# Side-chain swaps in a nanobody against Synechocystis glutaminase

The target was glutaminase (glsA) from Synechocystis sp.

Target sequence: MGIGVNSDPKVVHHQSIPKPNAMAIANYRAITTKQWQTWVEAARLQALNGKLPQYIPQLSLVDPGNFALDIGDQNGIIYEAGDTDLTFSLMSVVKPFLWLYILHHRGWQWAEQKVGDRPSHLPFNSVEQLEQDGGYPRNTMVNSGAICLAGHIPGATIEQRCENFLTWLNHTAQCQLWLDQELLASVHSLPNPRNLAIAHLLAAKGYVEDATLALETYNQLCCLSGCLKDLFKLGLMLQCPQPPLQPDTTARVKATMAKAGLYEMSEAFFRRTGFICKSGVSGLILACLPAPSPTIFACYSPPLNEEGNPVAPLALLEFLAEFTSRN

Starting nanobody, numbered sequentially along the chain: EVQLVESGGGLVQPGGSLRLSCAASGFTFSHYGMAWYRQAPGKGRELVAQIYSGGSSSYADSVKGRFTISRDNAKNTLYLQMNSLRPEDTAVYYCQTQTRDSSGEVTVYWGQGTLVTVSS

All structures and binding outcomes here were predicted by computer, and none was measured.

## Round 1: Tyr52Arg

The Tyr52Arg variant's predicted affinity seemed about the same as that of the starting design, which served as the baseline. With either an aromatic ring or a positive charge at this CDR2 position, the nanobody could not be placed reliably on the target, so there were no contacts to compare. The swap was dropped.

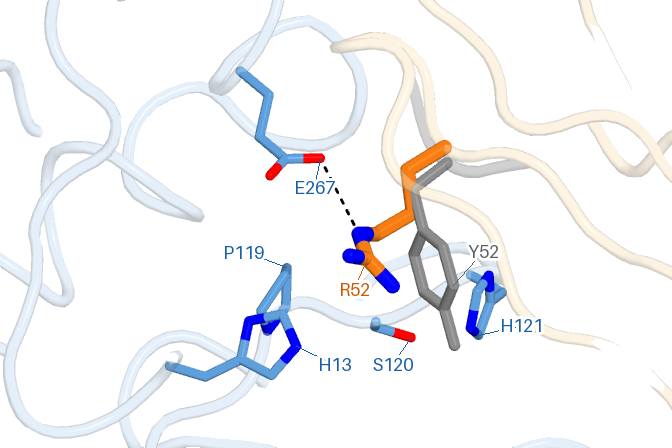
Tyr52Arg near target His13, His121 and Glu267, with the old binder laid onto the new pose, the old side chain gray, the new one orange and target residues blue. Here and below, any dashes link polar atoms that lie close in one sampled model; the text follows the consensus of the predictions, so the two can differ.

## Round 2: Tyr52Val and Ser57Asn

Together, Tyr52Val and Ser57Asn appeared to impair predicted binding. These CDR2 swaps replaced a ring with a short branched group and a hydroxyl with an amide. Neither design had a trustworthy binding geometry, and the loss could not be assigned to either swap. Both were discarded.

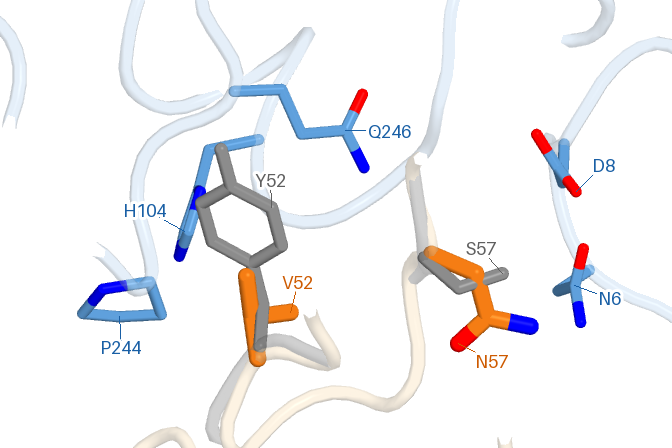
Tyr52Val and Ser57Asn, with the old binder overlaid on the new pose near target Asn6, His104 and Gln246.

## Round 3: Val106Ser

When Val106Ser was modeled, the complex was destabilized relative to the baseline. The swap traded a hydrophobic CDR3 side chain for a small polar one, which may have removed useful packing surface, although placement was uncertain both before and after. The binder kept Val106.

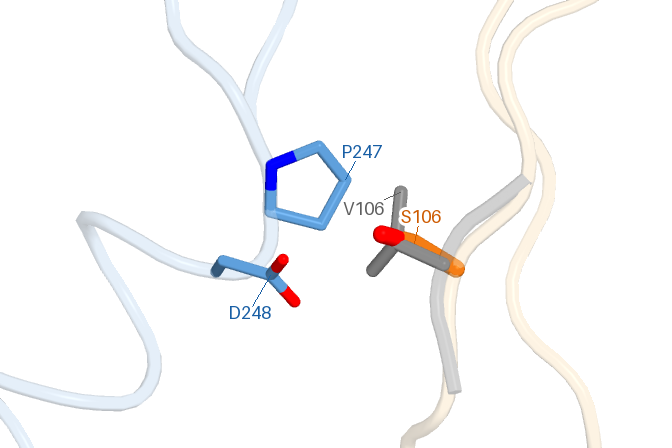
Val106Ser, with the old binder overlaid on the new pose near target Pro247 and Asp248.

## Round 4: Ser57Thr and Gln98Ser

Set against the baseline, the variant with Ser57Thr and Gln98Ser was a stronger predicted binder. The nanobody now had a credible position on the target. Its Ser98, in CDR3, lay lightly against Leu45, Gln46 and Asn49 of a target helix, while its Thr57, in CDR2, made no consistent contact.

A short serine plausibly let the helix approach where glutamine had been in the way, but neither swap was tested alone. Both were carried into the new baseline.

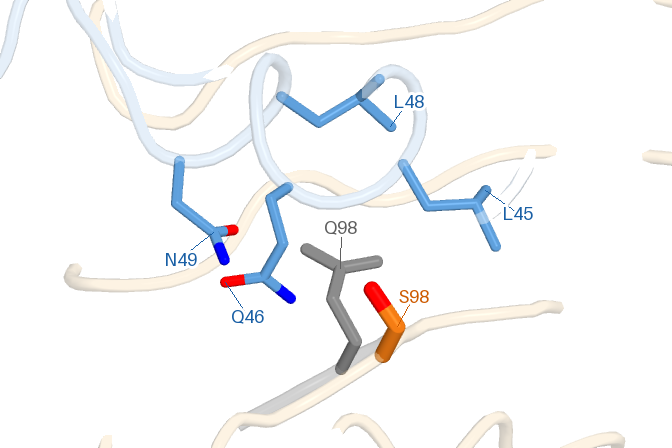
Gln98Ser beside target Leu45, Gln46, Leu48 and Asn49.

## Round 5: His31Thr

With His31Thr, computed affinity seemed to stay level with the baseline. Histidine and threonine alike only grazed target Asn49 from CDR1, suggesting that little depended on this side chain. Elsewhere, binder Arg100 shifted from target Gln46 to Ala315, and binder Ser56 left target Pro64. The baseline kept His31.

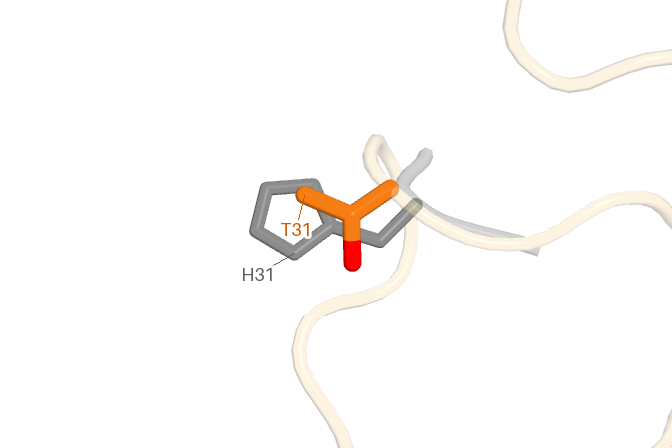
His31Thr, with no target residue near enough to be drawn.

## Round 6: Gln50Tyr

Gln50Tyr appeared to impair modeled binding severely. The binder's Gln50, in CDR2, had rested against target Leu48, and with tyrosine there the nanobody no longer had a dependable position. The rigid ring was probably too large for the space beside that leucine. The swap was rejected.

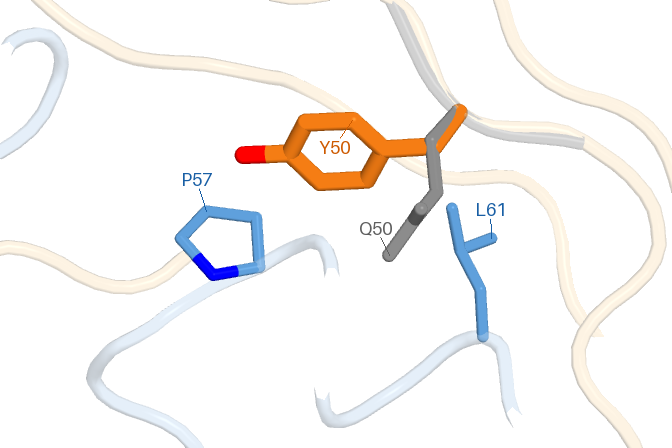
Gln50Tyr, with the old binder overlaid on the new pose near target Pro57 and Leu61.

## Round 7: Ser98Gln and Val108Thr

When Ser98Gln and Val108Thr were modeled together, the complex was greatly destabilized. In the baseline's CDR3, Ser98 had brushed target Leu45, Gln46 and Asn49, and Val108 had just reached target Leu45. The variant could not be placed with confidence.

Glutamine may have crowded the helix, and threonine may have brought a hydroxyl too near a hydrophobic side chain. The two effects could not be separated, and neither swap was kept.

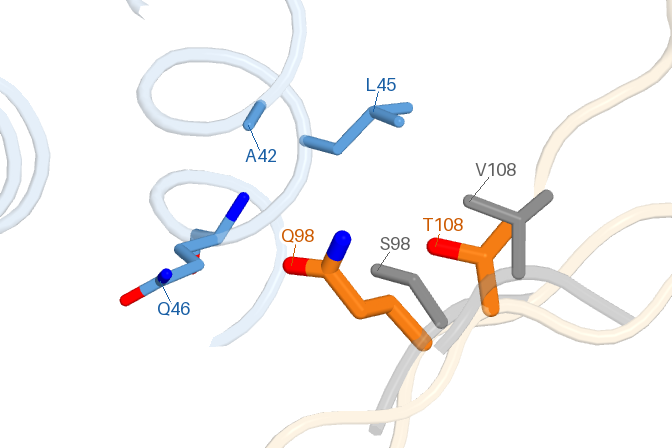
Ser98Gln and Val108Thr with target Ala42, Leu45 and Gln46.

## Round 8: Thr97Trp and Ser98Gln

The variant with Thr97Trp and Ser98Gln, both in CDR3, was a far weaker predicted binder than the baseline. Binder Thr97 had made no lasting target contact, whereas Ser98 had sat against the helix, and after the swaps no reliable complex emerged.

This was the second variant to lose its placement when glutamine returned to position 98, which pointed to a need for a small residue there. The bulky tryptophan could also have contributed. The baseline stood.

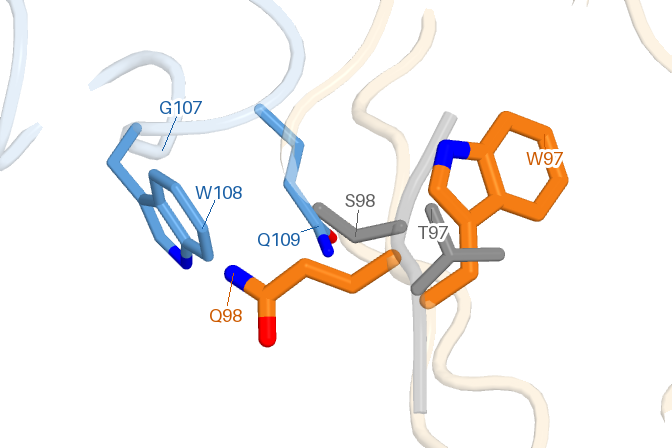
Thr97Trp and Ser98Gln, with the old binder overlaid on the new pose near target Gly107, Trp108 and Gln109.

## Round 9: Gln50Ala

The Gln50Ala variant's predicted affinity was far higher than the baseline's. Alanine only skimmed target Leu48, against which glutamine had packed, so the gain seemed to arise elsewhere. Binder Tyr37 now met target Leu45, and binder Ser58 hydrogen-bonded to target Asp63 and leaned on Pro64. Binder Arg100 lost its packing with target Gln46.

Alongside the tyrosine result, this suggested a size preference at binder position 50: less bulk facing target Leu48 let the surrounding surfaces fit together better. Gln50Ala joined the baseline.

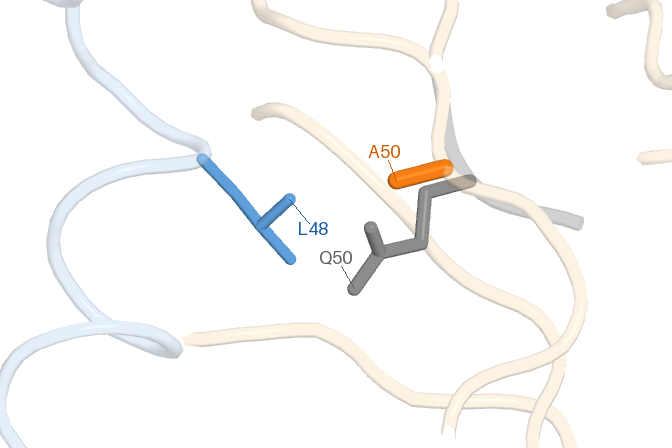
Gln50Ala beside target Leu48.

## Round 10: Ser58His

Ser58His appeared to weaken computed binding. At this CDR2 position, histidine preserved the hydrogen bond to target Asp63 but packed against Gly65 instead of Pro64. Binder Tyr52 lost its hydrogen bond to the backbone of target Pro64, and binder Gln96 came off target Leu45, although binder Val108 gained a contact with target Val5.

The larger side chain may have nudged CDR2 out of register with the target loop. Serine was retained.

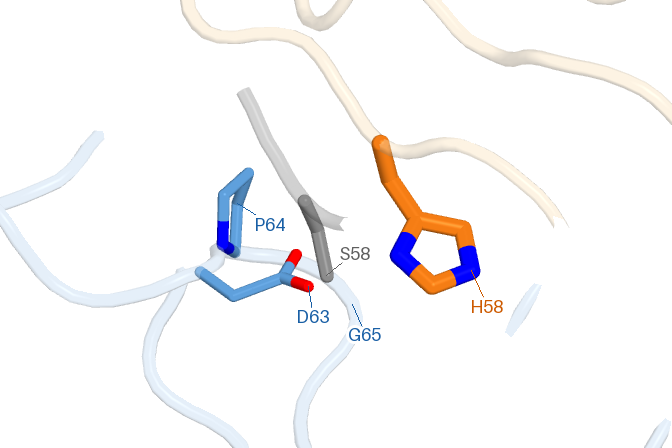
Ser58His beside target Asp63, Pro64 and Gly65.

## Round 11: Gln96Gly

When Gln96Gly was modeled, the complex was greatly stabilized. Glutamine at this CDR3 position had pressed on target Leu45, whereas glycine made only faint contact with Leu45 and Leu48. Binder Ala35 now packed against target Leu48, and the binder's framework Arg45 formed a salt bridge and packing contact with target Glu41.

In exchange, binder Ser53 lost hydrogen bonds to the backbone of target Asn49 and Gly50, and binder Ser56 left target Pro64. Removing the side chain probably let the helix settle closer to the body of the nanobody. Gln96Gly was carried forward.

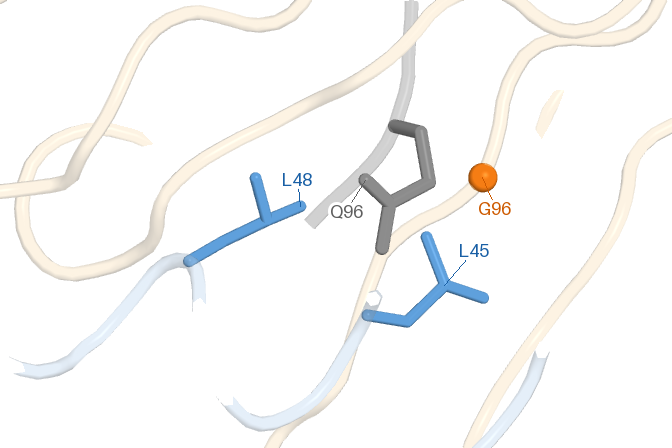
Gln96Gly beside target Leu45 and Leu48.

## Round 12: Ser58Tyr

Set against the new baseline, the Ser58Tyr variant was a slightly weaker predicted binder. Serine had hydrogen-bonded to target Asp63 and the backbone of Gly65, while tyrosine merely lay against both. The salt bridge from binder Arg45 to target Glu41 also disappeared.

Binder Arg100 gained a hydrogen bond to target Ser7, and binder Glu105 packed against target Lys10 and Val12, but these apparently did not quite repay the polar contacts lost. The swap was set aside.

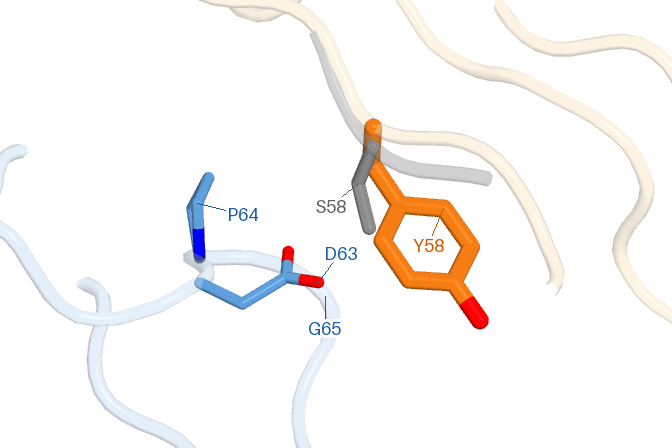
Ser58Tyr beside target Asp63, Pro64 and Gly65.

## Round 13: Thr97Met

The Thr97Met variant's modeled affinity seemed to match the baseline's. Despite its length, methionine made only the same glancing contact with target Leu45 as threonine.

Changes elsewhere appeared to cancel out. Binder Tyr37 reached target Glu41, binder Ser53 bonded to the backbone of target Asn49, and binder Ser58 traded its bond to target Asp63 for packing on Pro64. Binder Ala35 and Arg45 lost their packing against target Leu48 and Glu41, respectively. The baseline kept Thr97.

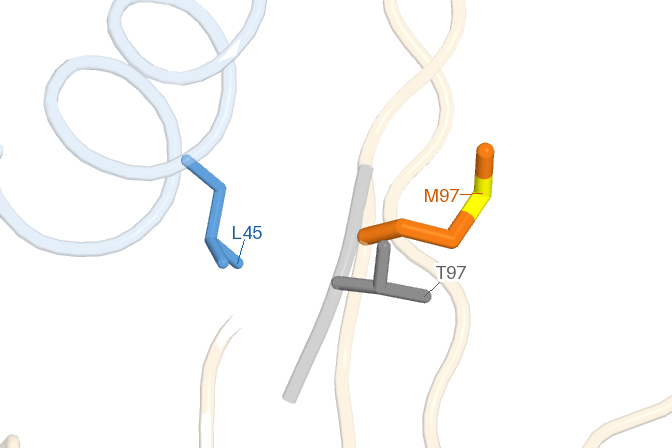
Thr97Met beside target Leu45.

## Round 14: Tyr52Phe and Ser53Trp

Tyr52Phe and Ser53Trp together appeared to have little effect on predicted binding. In CDR2, phenylalanine maintained the ring's packing against target Ala47, Leu48, Pro64 and Pro303 and added Gly65, but lost tyrosine's hydrogen bonds to the backbone of Pro64 and Gly65. Tryptophan kept serine's main-chain hydrogen bond with target Leu48, bonded to the backbone of Asn49 and Gly50, and lay against those two residues and Lys51.

Binder Tyr37 also gained target Glu41, while binder Ala35 and Val108 lost packing with target Leu48 and Leu45, respectively. Gains may have offset losses, though the pairing hid each swap's own effect. Neither was adopted.

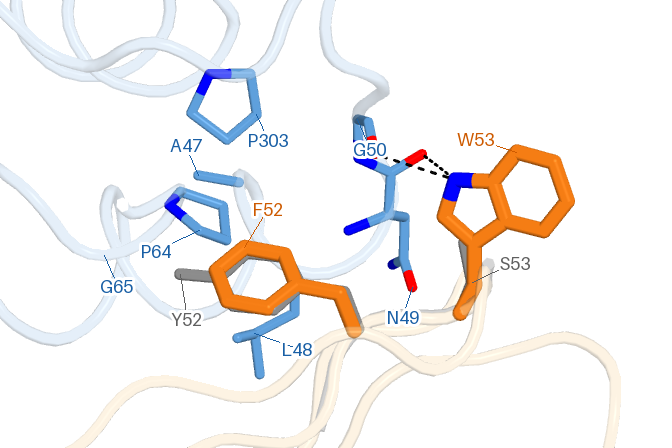
Tyr52Phe and Ser53Trp among target Ala47, Leu48, Asn49, Gly50, Pro64, Gly65 and Pro303.

## The design with Gln50Ala, Ser57Thr, Gln96Gly and Gln98Ser

The best design in the series was the baseline set in round 11. It was predicted to bind far better than the start, with a confidently modeled interface.

Final sequence: EVQLVESGGGLVQPGGSLRLSCAASGFTFSHYGMAWYRQAPGKGRELVAAIYSGGSTSYADSVKGRFTISRDNAKNTLYLQMNSLRPEDTAVYYCGTSTRDSSGEVTVYWGQGTLVTVSS

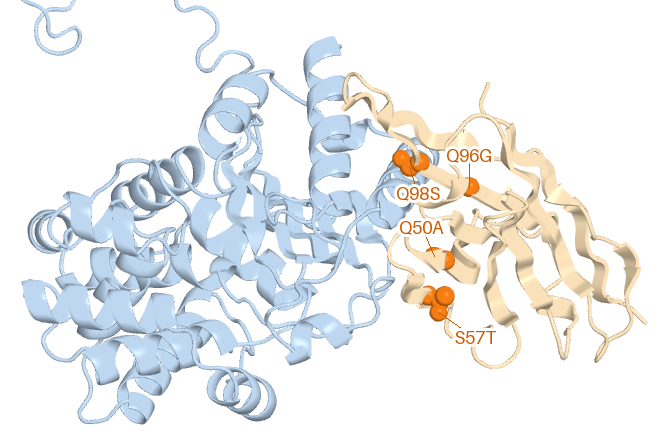
The whole final complex, with the target pale blue, the binder pale orange and side chains that differ from the start as orange spheres.

## What this target wanted from a binder

The predictions favored a nanobody that cradled the target helix from Glu41 to Asn49. Binder Ala35, Val106, Val108 and Trp110 supplied hydrophobic packing along it, and binder Arg45 offered a positive charge to target Glu41. The main chain of binder Gly33 and Ser98 hydrogen-bonded to target Asn49, and that of binder Ser53 to target Leu48.

At the target loop from Asp63 to Gly65, the favored design used an aromatic ring at binder position 52 and a small hydrogen-bonding side chain at 58, where serine outranked histidine and tyrosine. Binder positions 31 and 97 tolerated threonine and methionine, respectively, without predicted benefit.

Above all, the predictions favored leaving room for target Leu45 and Leu48, with alanine at binder position 50, glycine at 96 and, on less direct evidence, serine at 98. They argued against bulk at those positions: at 50 and 96, even a glutamine that packed directly on the target fared far worse than a residue that hardly reached it.